# Fitting a minibinder to a PemK-like, MazF-like toxin

The binder covers a varied surface on this Bacteroidia toxin: loops and strands with hydrophobic side chains and accessible backbone, beside a stretch rich in arginine.

Target sequence: MYTPGNILYFTPFYFPDGGKVKNKYFIVLATSPENTLIATLPTSKDHIPAQIEKSHGCIDLPDINFNCYYFEAQKPITDEGRGFPLETYIYGPQVALFDKCKFKNLYSVQEIDYEIVGKLLEPEFVAIINCIKNSRTVKRKIRRALGATFKG

Starting binder, 91 residues: ESAEERLVKRLAKKVLAKNFGISKSDVEVLDLKFVKKYEVYVVTVRLNDDPNDIKKVSLWEKDGEWVAAGLIANPDDDYDGEGLSPYPVPQ

Modelled complex:
Amino acid sequence: MYTPGNILYFTPFYFPDGGKVKNKYFIVLATSPENTLIATLPTSKDHIPAQIEKSHGCIDLPDINFNCYYFEAQKPITDEGRGFPLETYIYGPQVALFDKCKFKNLYSVQEIDYEIVGKLLEPEFVAIINCIKNSRTVKRKIRRALGATFKG
Amino acid sequence: ESAEERLVKRLAKKVLAKNFGISKSDVEVLDLKFVKKYEVYVVTVRLNDDPNDIKKVSLWEKDGEWVAAGLIANPDDDYDGEGLSPYPVPQ
Repeated sequence: MYTPGNILYFTPFYFPDGGKVKNKYFIVLATSPENTLIATLPTSKDHIPAQIEKSHGCIDLPDINFNCYYFEAQKPITDEGRGFPLETYIYGPQVALFDKCKFKNLYSVQEIDYEIVGKLLEPEFVAIINCIKNSRTVKRKIRRALGATFKG
Repeated sequence: ESAEERLVKRLAKKVLAKNFGISKSDVEVLDLKFVKKYEVYVVTVRLNDDPNDIKKVSLWEKDGEWVAAGLIANPDDDYDGEGLSPYPVPQ
């Protein structure tokens, strides 16, 4: 379930700060031996600077400290041919650490608490990892962990 | 200094004061750079009168709103704190 490349859909997702709950996609990027998930909650909010032409894949602009992985709507990205229904964005700063044990306790019943959407195709997953691990907008310890896990 | 540049400095202070839980008066703007290729402002500040506490934030206009993102520490110090995902800043 929490395997690198898996996409989950939480119904609802409970934000750690106790904010408003809502349904969220969740992409697992890596796991650590200490029951820690490196993961991200992609968003449908387009905050890419207006002068930038969107193309599916990594948008990394170090001169303005901007990093994003962009998914075209409806483009198949999983092994079962699924895509996101809307244009979807991973902004590098939103990649975070999550406690796997807390997640298992909070989201314990498949098809009630969460759905497994599918697993990213390997070329897509590799592109996402390389986009994130090479950006200074991503927390240093996350970049280091991804770099150690996915060498190259 | 243009009116837009004054606005961007004010918004940068607002963003950083909120992000670090400090007063806007504790955020000093050191530099404002306009990256013409992307039409993005990059603002460099000092926090709490600490010469070692230098941060950068980027701001740009999109769809009638100002978006802030990309919180980066001093370029020589890899930032290991919370990142700043892009979001519209209330004026």

All complexes here are computer models, so the binding outcomes drawn from them are predictions, not measurements. Each mutant is built from, and compared with, the running best. Target residues are labelled as such; all others belong to the binder.

## Mutant 1

Problem: What do Val35 to Ile and Lys62 to Arg do to predicted affinity?

Solution: They lower it, so the starting design stays. Ile35 still rests against target Ile64. Arg62 keeps lysine's backbone hydrogen bonds and salt bridge to target Asp46, but its packing shifts from target Ile48 to target Asp46 and His47. Either strand substitution could be responsible.

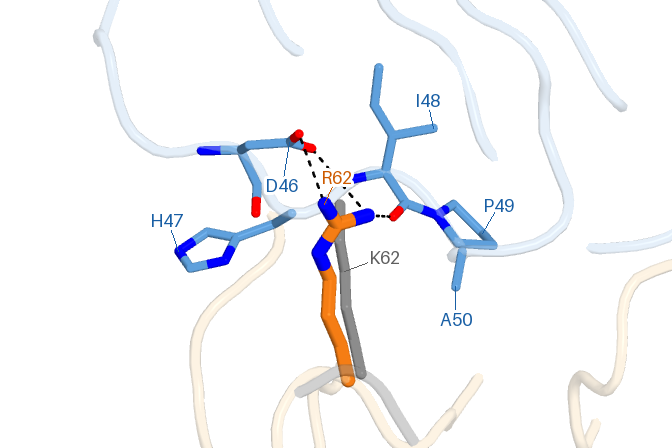
Lys62 to Arg beside target Asp46 through Ala50, with the old side chain gray, the new one orange and target residues blue. Dashes in these pictures mark polar contacts in a single prediction; the discussion ignores those that don't recur across predictions.

## Mutant 2

Problem: If I change Trp60 to Ile, does predicted binding go down?

Solution: Yes, it drops sharply. On the third strand, tryptophan lies against target Pro49 and Phe66. Isoleucine touches target His47 and Pro49 but misses the phenylalanine, and the binder docks differently. The broad ring probably helps seat it.

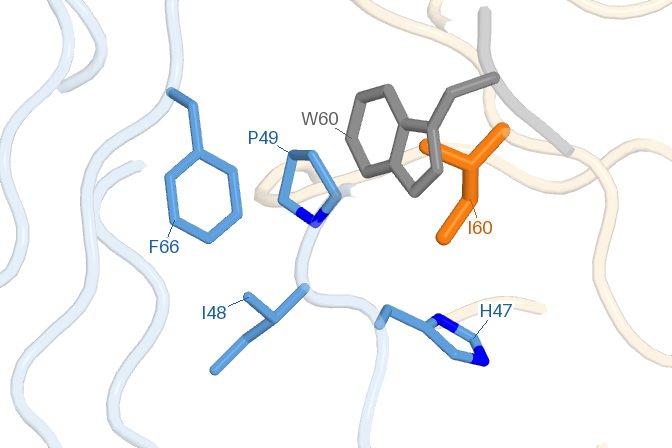
Trp60 to Ile, with target His47, Pro49 and Phe66.

## Mutant 3

Problem: Is Ser85 to Ala predicted to be better, worse or tied?

Solution: Better, and it becomes the running best. This loop position trades a hydrogen bond to the backbone of target Gln94 for packing against that residue. Serine's bond may not repay the cost of stripping water from its hydroxyl.

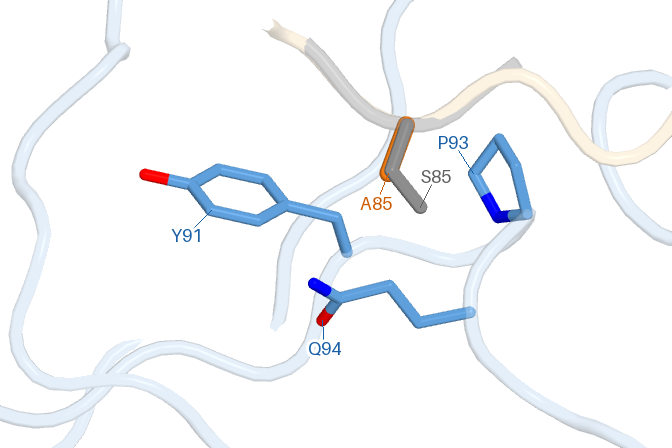
Ser85 to Ala, with target Tyr91, Pro93 and Gln94.

## Mutant 4

Problem: After Tyr79 to Asp and Tyr87 to Val, does the binder bind more or less avidly?

Solution: Apparently neither; modelled binding looks unchanged, and the pair is dropped. Loop position 79 loses packing against target Arg136 and a backbone hydrogen bond to target Arg143, while position 87 stops grazing target His47. These contacts seem dispensable here.

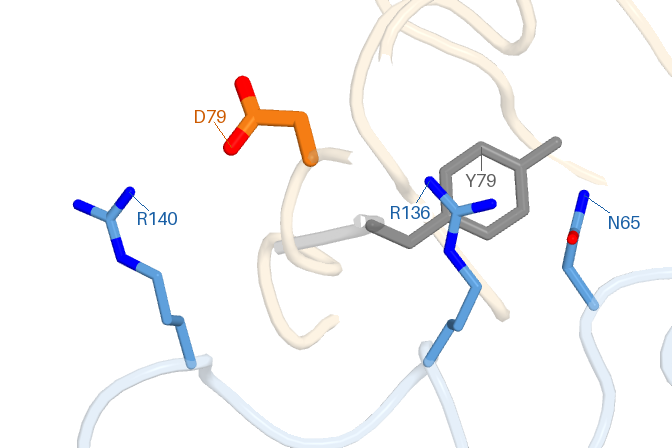
Tyr79 to Asp, with target Asn65, Arg136 and Arg140.

## Mutant 5

Problem: What does Glu82 to Leu do to predicted affinity?

Solution: It raises it, and Leu82 is carried forward. Glutamate only brushes target Lys139, and leucine only brushes target Thr137, but Asp78 gains packing against target Arg140. The benefit may be indirect, through the way this loop settles.

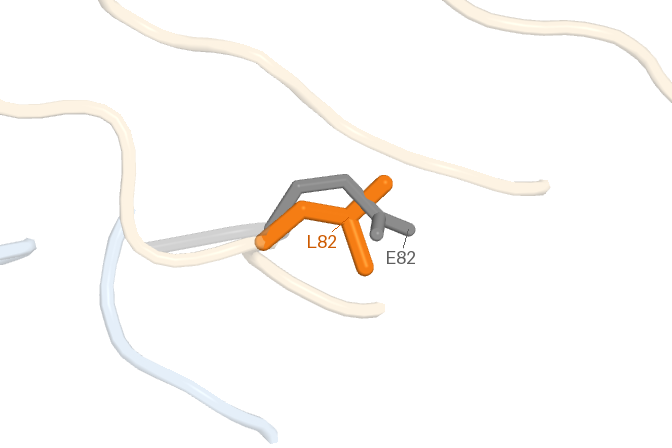
Glu82 to Leu, with no target residue near enough to draw.

## Mutant 6

Problem: If I introduce Glu39 to Asp and Asp78 to Glu, does predicted binding go down?

Solution: No, it holds steady, and the running best stands. The shorter acid at strand position 39 still hydrogen-bonds to target Gln51. In the loop, Glu78 keeps the salt bridge to target Arg144 but loses that to target Arg140. Preserving charge may be enough.

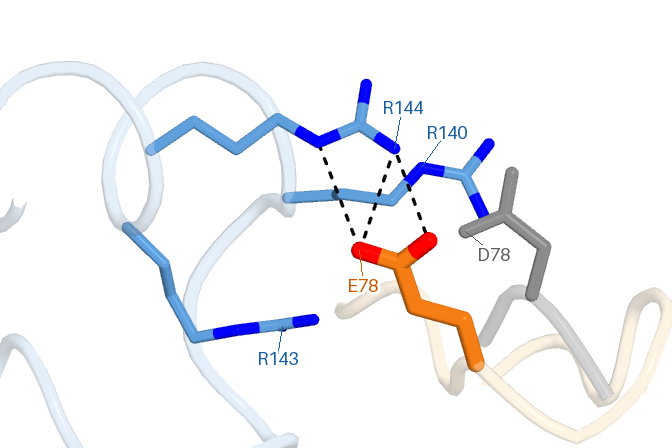
Asp78 to Glu, with target Arg140, Arg143 and Arg144.

## Mutant 7

Problem: Is Leu84 to Ile with Ala85 to Asp predicted to be better, worse or tied?

Solution: Much worse. Position 84 skims target Pro93 either way. Asp85 hydrogen-bonds to the backbone of target Gln94, while Tyr79 loses its backbone bond to target Arg143. A cost for burying polar groups at 85 would fit serine's result too, though Ile84 may contribute.

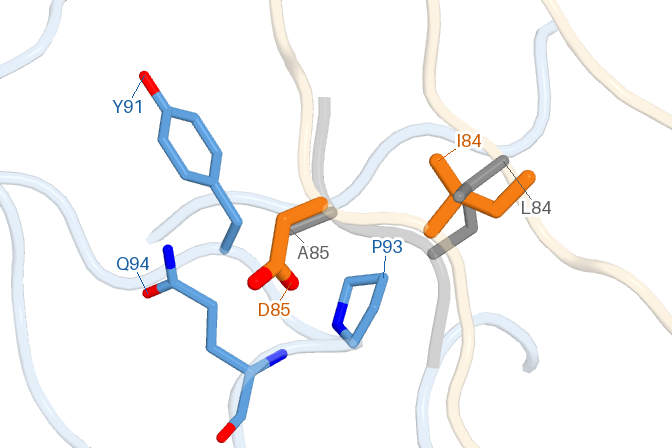
Ala85 to Asp and Leu84 to Ile, with target Tyr91, Pro93 and Gln94.

## Mutant 8

Problem: After Pro75 to Ala and Leu82 to Met, does the binder bind more or less avidly?

Solution: Less avidly, the model suggests. Position 75's backbone hydrogen bond moves from target Arg136 to target Arg140, and position 82 remains peripheral. Asp78 loses its salt bridges, and Tyr79 its packing against target Arg136. Proline's rigidity may organize this loop, but neither substitution is tested alone.

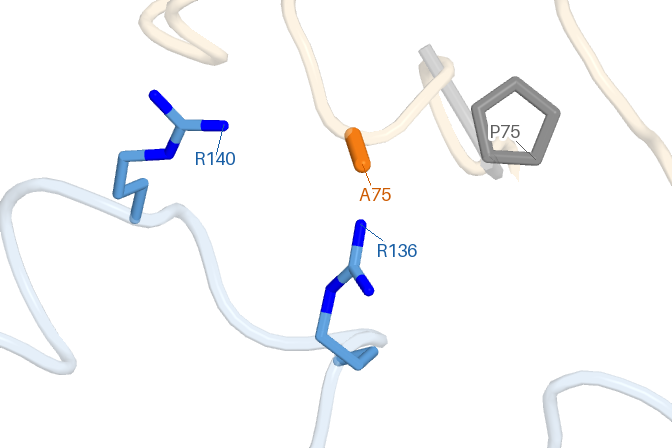
Pro75 to Ala, with target Arg136 and Arg140 and the old binder overlaid on the new pose.

## Mutant 9

Problem: What does Asp53 to Asn do to predicted affinity?

Solution: It lowers it greatly. Neither residue at this loop position holds a lasting contact with the target, yet Asp78 loses bonds to target Arg140 and Arg144, and Tyr79 slips off target Arg136. The contacts do not explain how removing this charge has that effect.

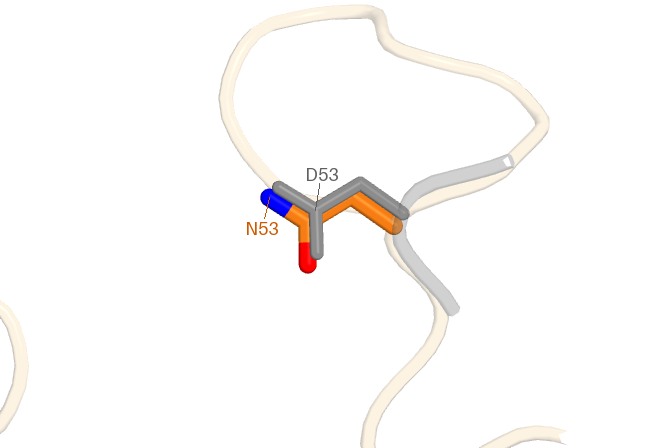
Asp53 to Asn, with no target residue near enough to draw.

## Mutant 10

Problem: If I introduce Lys56 to Gln and Ala69 to Ser, does predicted binding go down?

Solution: No, it goes up, and both strand substitutions join the running best. Lysine merely grazes target Asn65, whereas glutamine hydrogen-bonds to it. Ser69 lightly touches target Pro93, and Trp60 gains a hydrogen bond to the backbone of target His47. Amides can both donate and accept hydrogen bonds, so glutamine plausibly suits asparagine, but the gain belongs to the pair of substitutions.

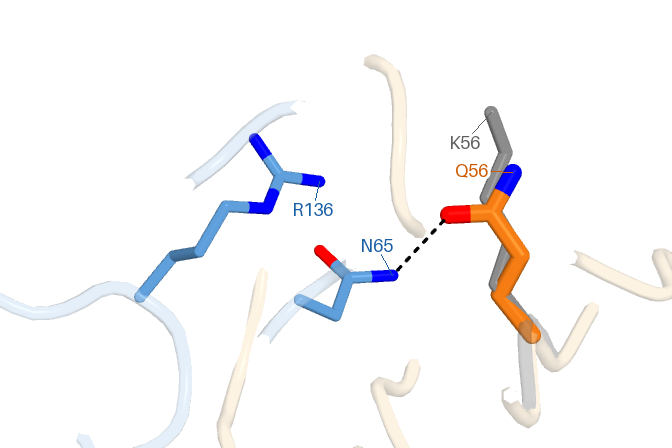
Lys56 to Gln, with target Asn65 and Arg136.

## Mutant 11

Problem: Is Val35 to Phe predicted to be better, worse or tied?

Solution: Tied, so valine stays. The ring keeps the contact with target Ile64 and also reaches target Asp63. Extra bulk seems to add little, perhaps because aspartate offers scant hydrophobic surface.

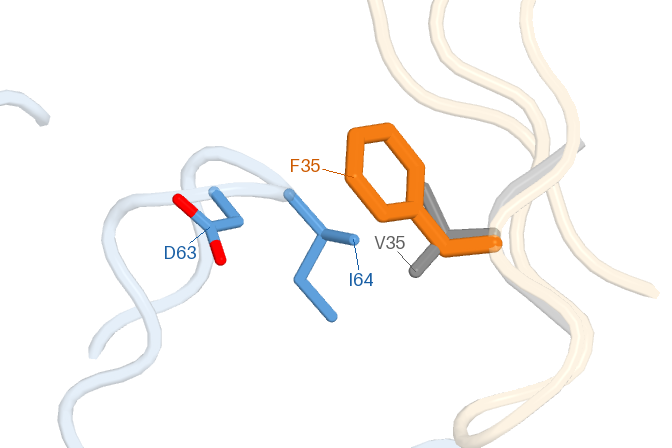
Val35 to Phe, with target Asp63 and Ile64.

## Mutant 12

Problem: After Trp60 to Tyr and Ile72 to Gln, does the binder bind more or less avidly?

Solution: Less avidly, by prediction. Tyrosine keeps the contacts with target His47 and Pro49 but loses target Phe66. In its loop, polar Gln72 gives up isoleucine's packing against target Asn65 and Thr137. Lost packing at either site could explain the decline.

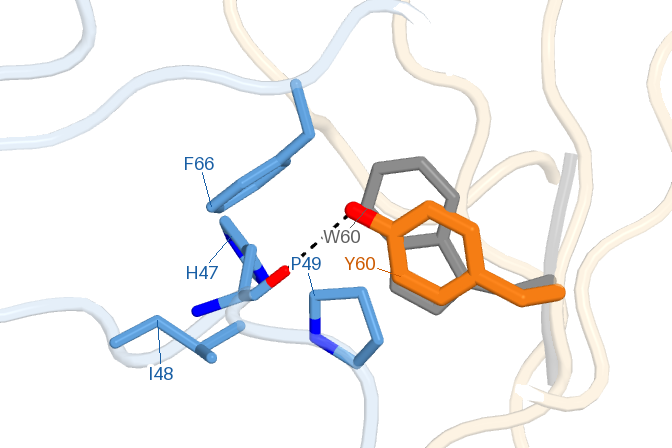
Trp60 to Tyr, with target His47, Pro49 and Phe66.

## Mutant 13

Problem: What does Ile72 to Tyr do to predicted affinity?

Solution: It lowers it steeply. Isoleucine's fit against target Asn65 and Thr137 gives way to glancing contact with target Arg136 and Thr137. Trp60 and Tyr79 also lose hydrogen bonds, to target His47 and Arg140 respectively. The ring may fit poorly where a compact hydrophobic side chain sits well.

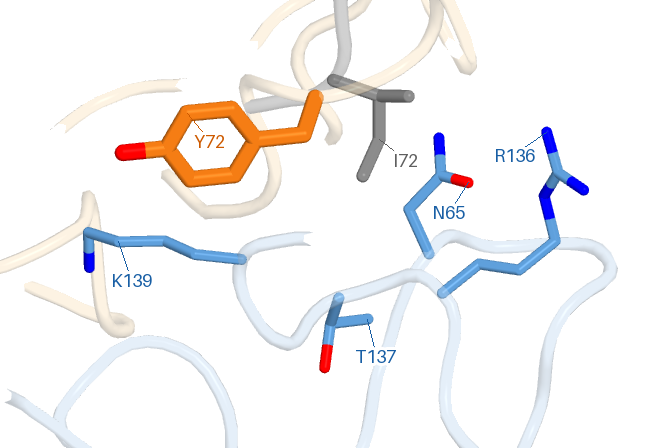
Ile72 to Tyr, with target Asn65, Arg136 and Thr137.

## Mutant 14

Problem: If I introduce Val42 to Ala and Pro86 to Asp, does predicted binding go down?

Solution: Yes, it falls a long way. On the second strand, alanine no longer reaches target Ile64. In the loop, Asp86 adds a hydrogen bond to target His47 but loses proline's contact with target Tyr91. New polar bonds apparently cannot replace the lost packing, though each substitution's share is unknown.

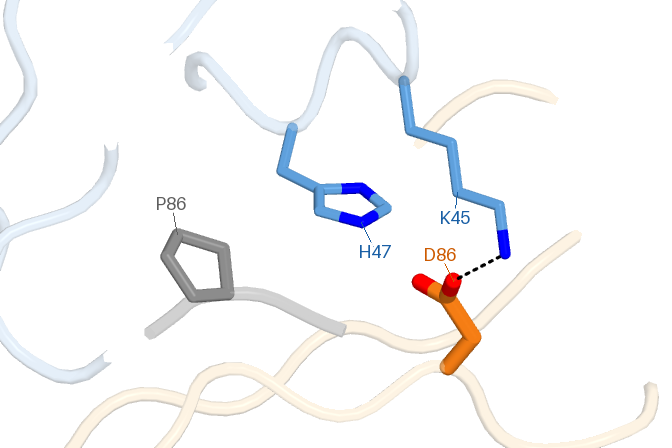
Pro86 to Asp, with target Lys45 and His47 and the old binder overlaid on the new pose.

## Mutant 15

Problem: Is Glu39 to Gly predicted to be better, worse or tied?

Solution: Tied, and glutamate stays. Glycine gives up the hydrogen bond and packing with target Gln51, leaving only a faint touch. That bond may be worth little because water can satisfy both partners.

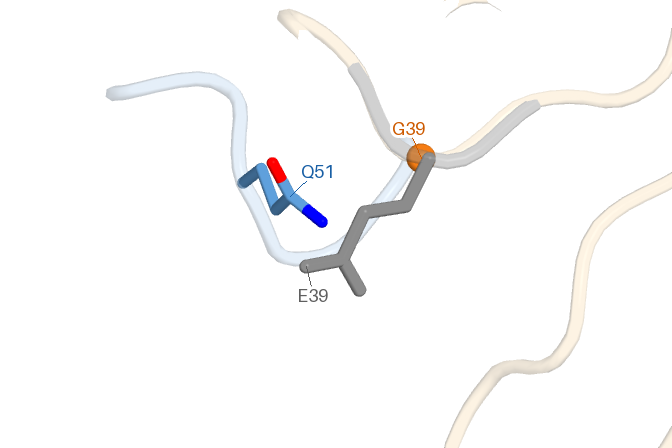
Glu39 to Gly, with target Gln51.

## Mutant 16

Problem: After Asp78 to Glu alone, does the binder bind more or less avidly?

Solution: Apparently neither; computed binding is about the same, so aspartate stays. The backbone hydrogen bond to target Arg140 survives, the salt bridges to target Arg140 and Arg144 disappear, and Ile72 gains contact with target Arg136. Exact salt-bridge pairing seems unimportant here.

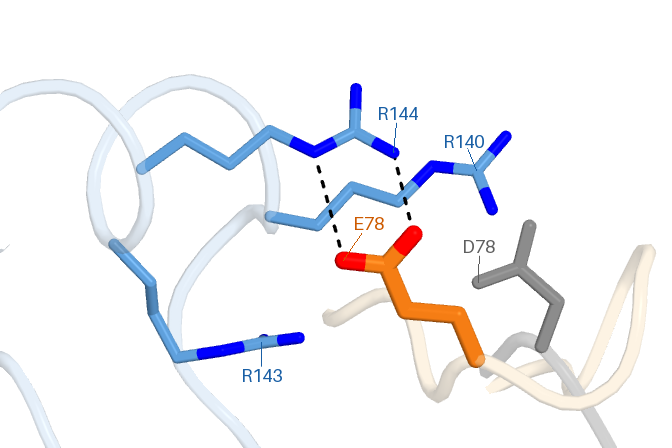
Asp78 to Glu, with target Arg140, Arg143 and Arg144.

## What this target wants

The overall best is mutant 10, which carries Lys56 to Gln, Ala69 to Ser, Glu82 to Leu and Ser85 to Ala. It is predicted to bind far better than the start, with a confidently modelled interface.

Final sequence: ESAEERLVKRLAKKVLAKNFGISKSDVEVLDLKFVKKYEVYVVTVRLNDDPNDIKQVSLWEKDGEWVASGLIANPDDDYDGLGLAPYPVPQ

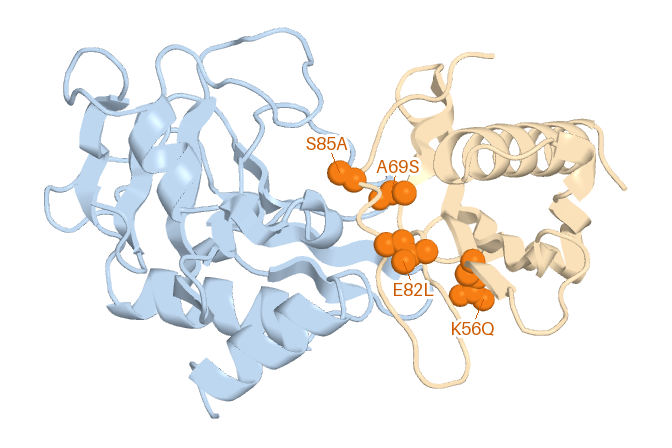
The final complex, with the target pale blue, the binder pale orange and side chains changed from the start as orange spheres.

The predictions favor a hydrophobic face in which Val35, Tyr38, Val40 and Val42 gather around target Ile64. They prefer tryptophan at 60, spanning target Pro49 and Phe66, compact isoleucine at 72, and small, nonpolar alanine at 85. Pro86 covers target His47 and Tyr91, and leucine beats glutamate at peripheral position 82.

Among polar contacts, the favored design pairs Lys62 with target Asp46 and Gln56, introduced alongside Ser69, with target Asn65. The loop from Pro75 to Asp80 meets the target's arginines, often through its backbone, and either acid serves at 78. Position 39 tolerates even glycine, and position 35 accepts phenylalanine.

The predictions argue against shrinking Trp60, putting tyrosine at 72, or swapping Asp53 for its neutral amide. Less certainly, since the evidence comes from paired substitutions, they disfavor replacing Pro75, trimming Val42, or placing aspartate at 85 or 86.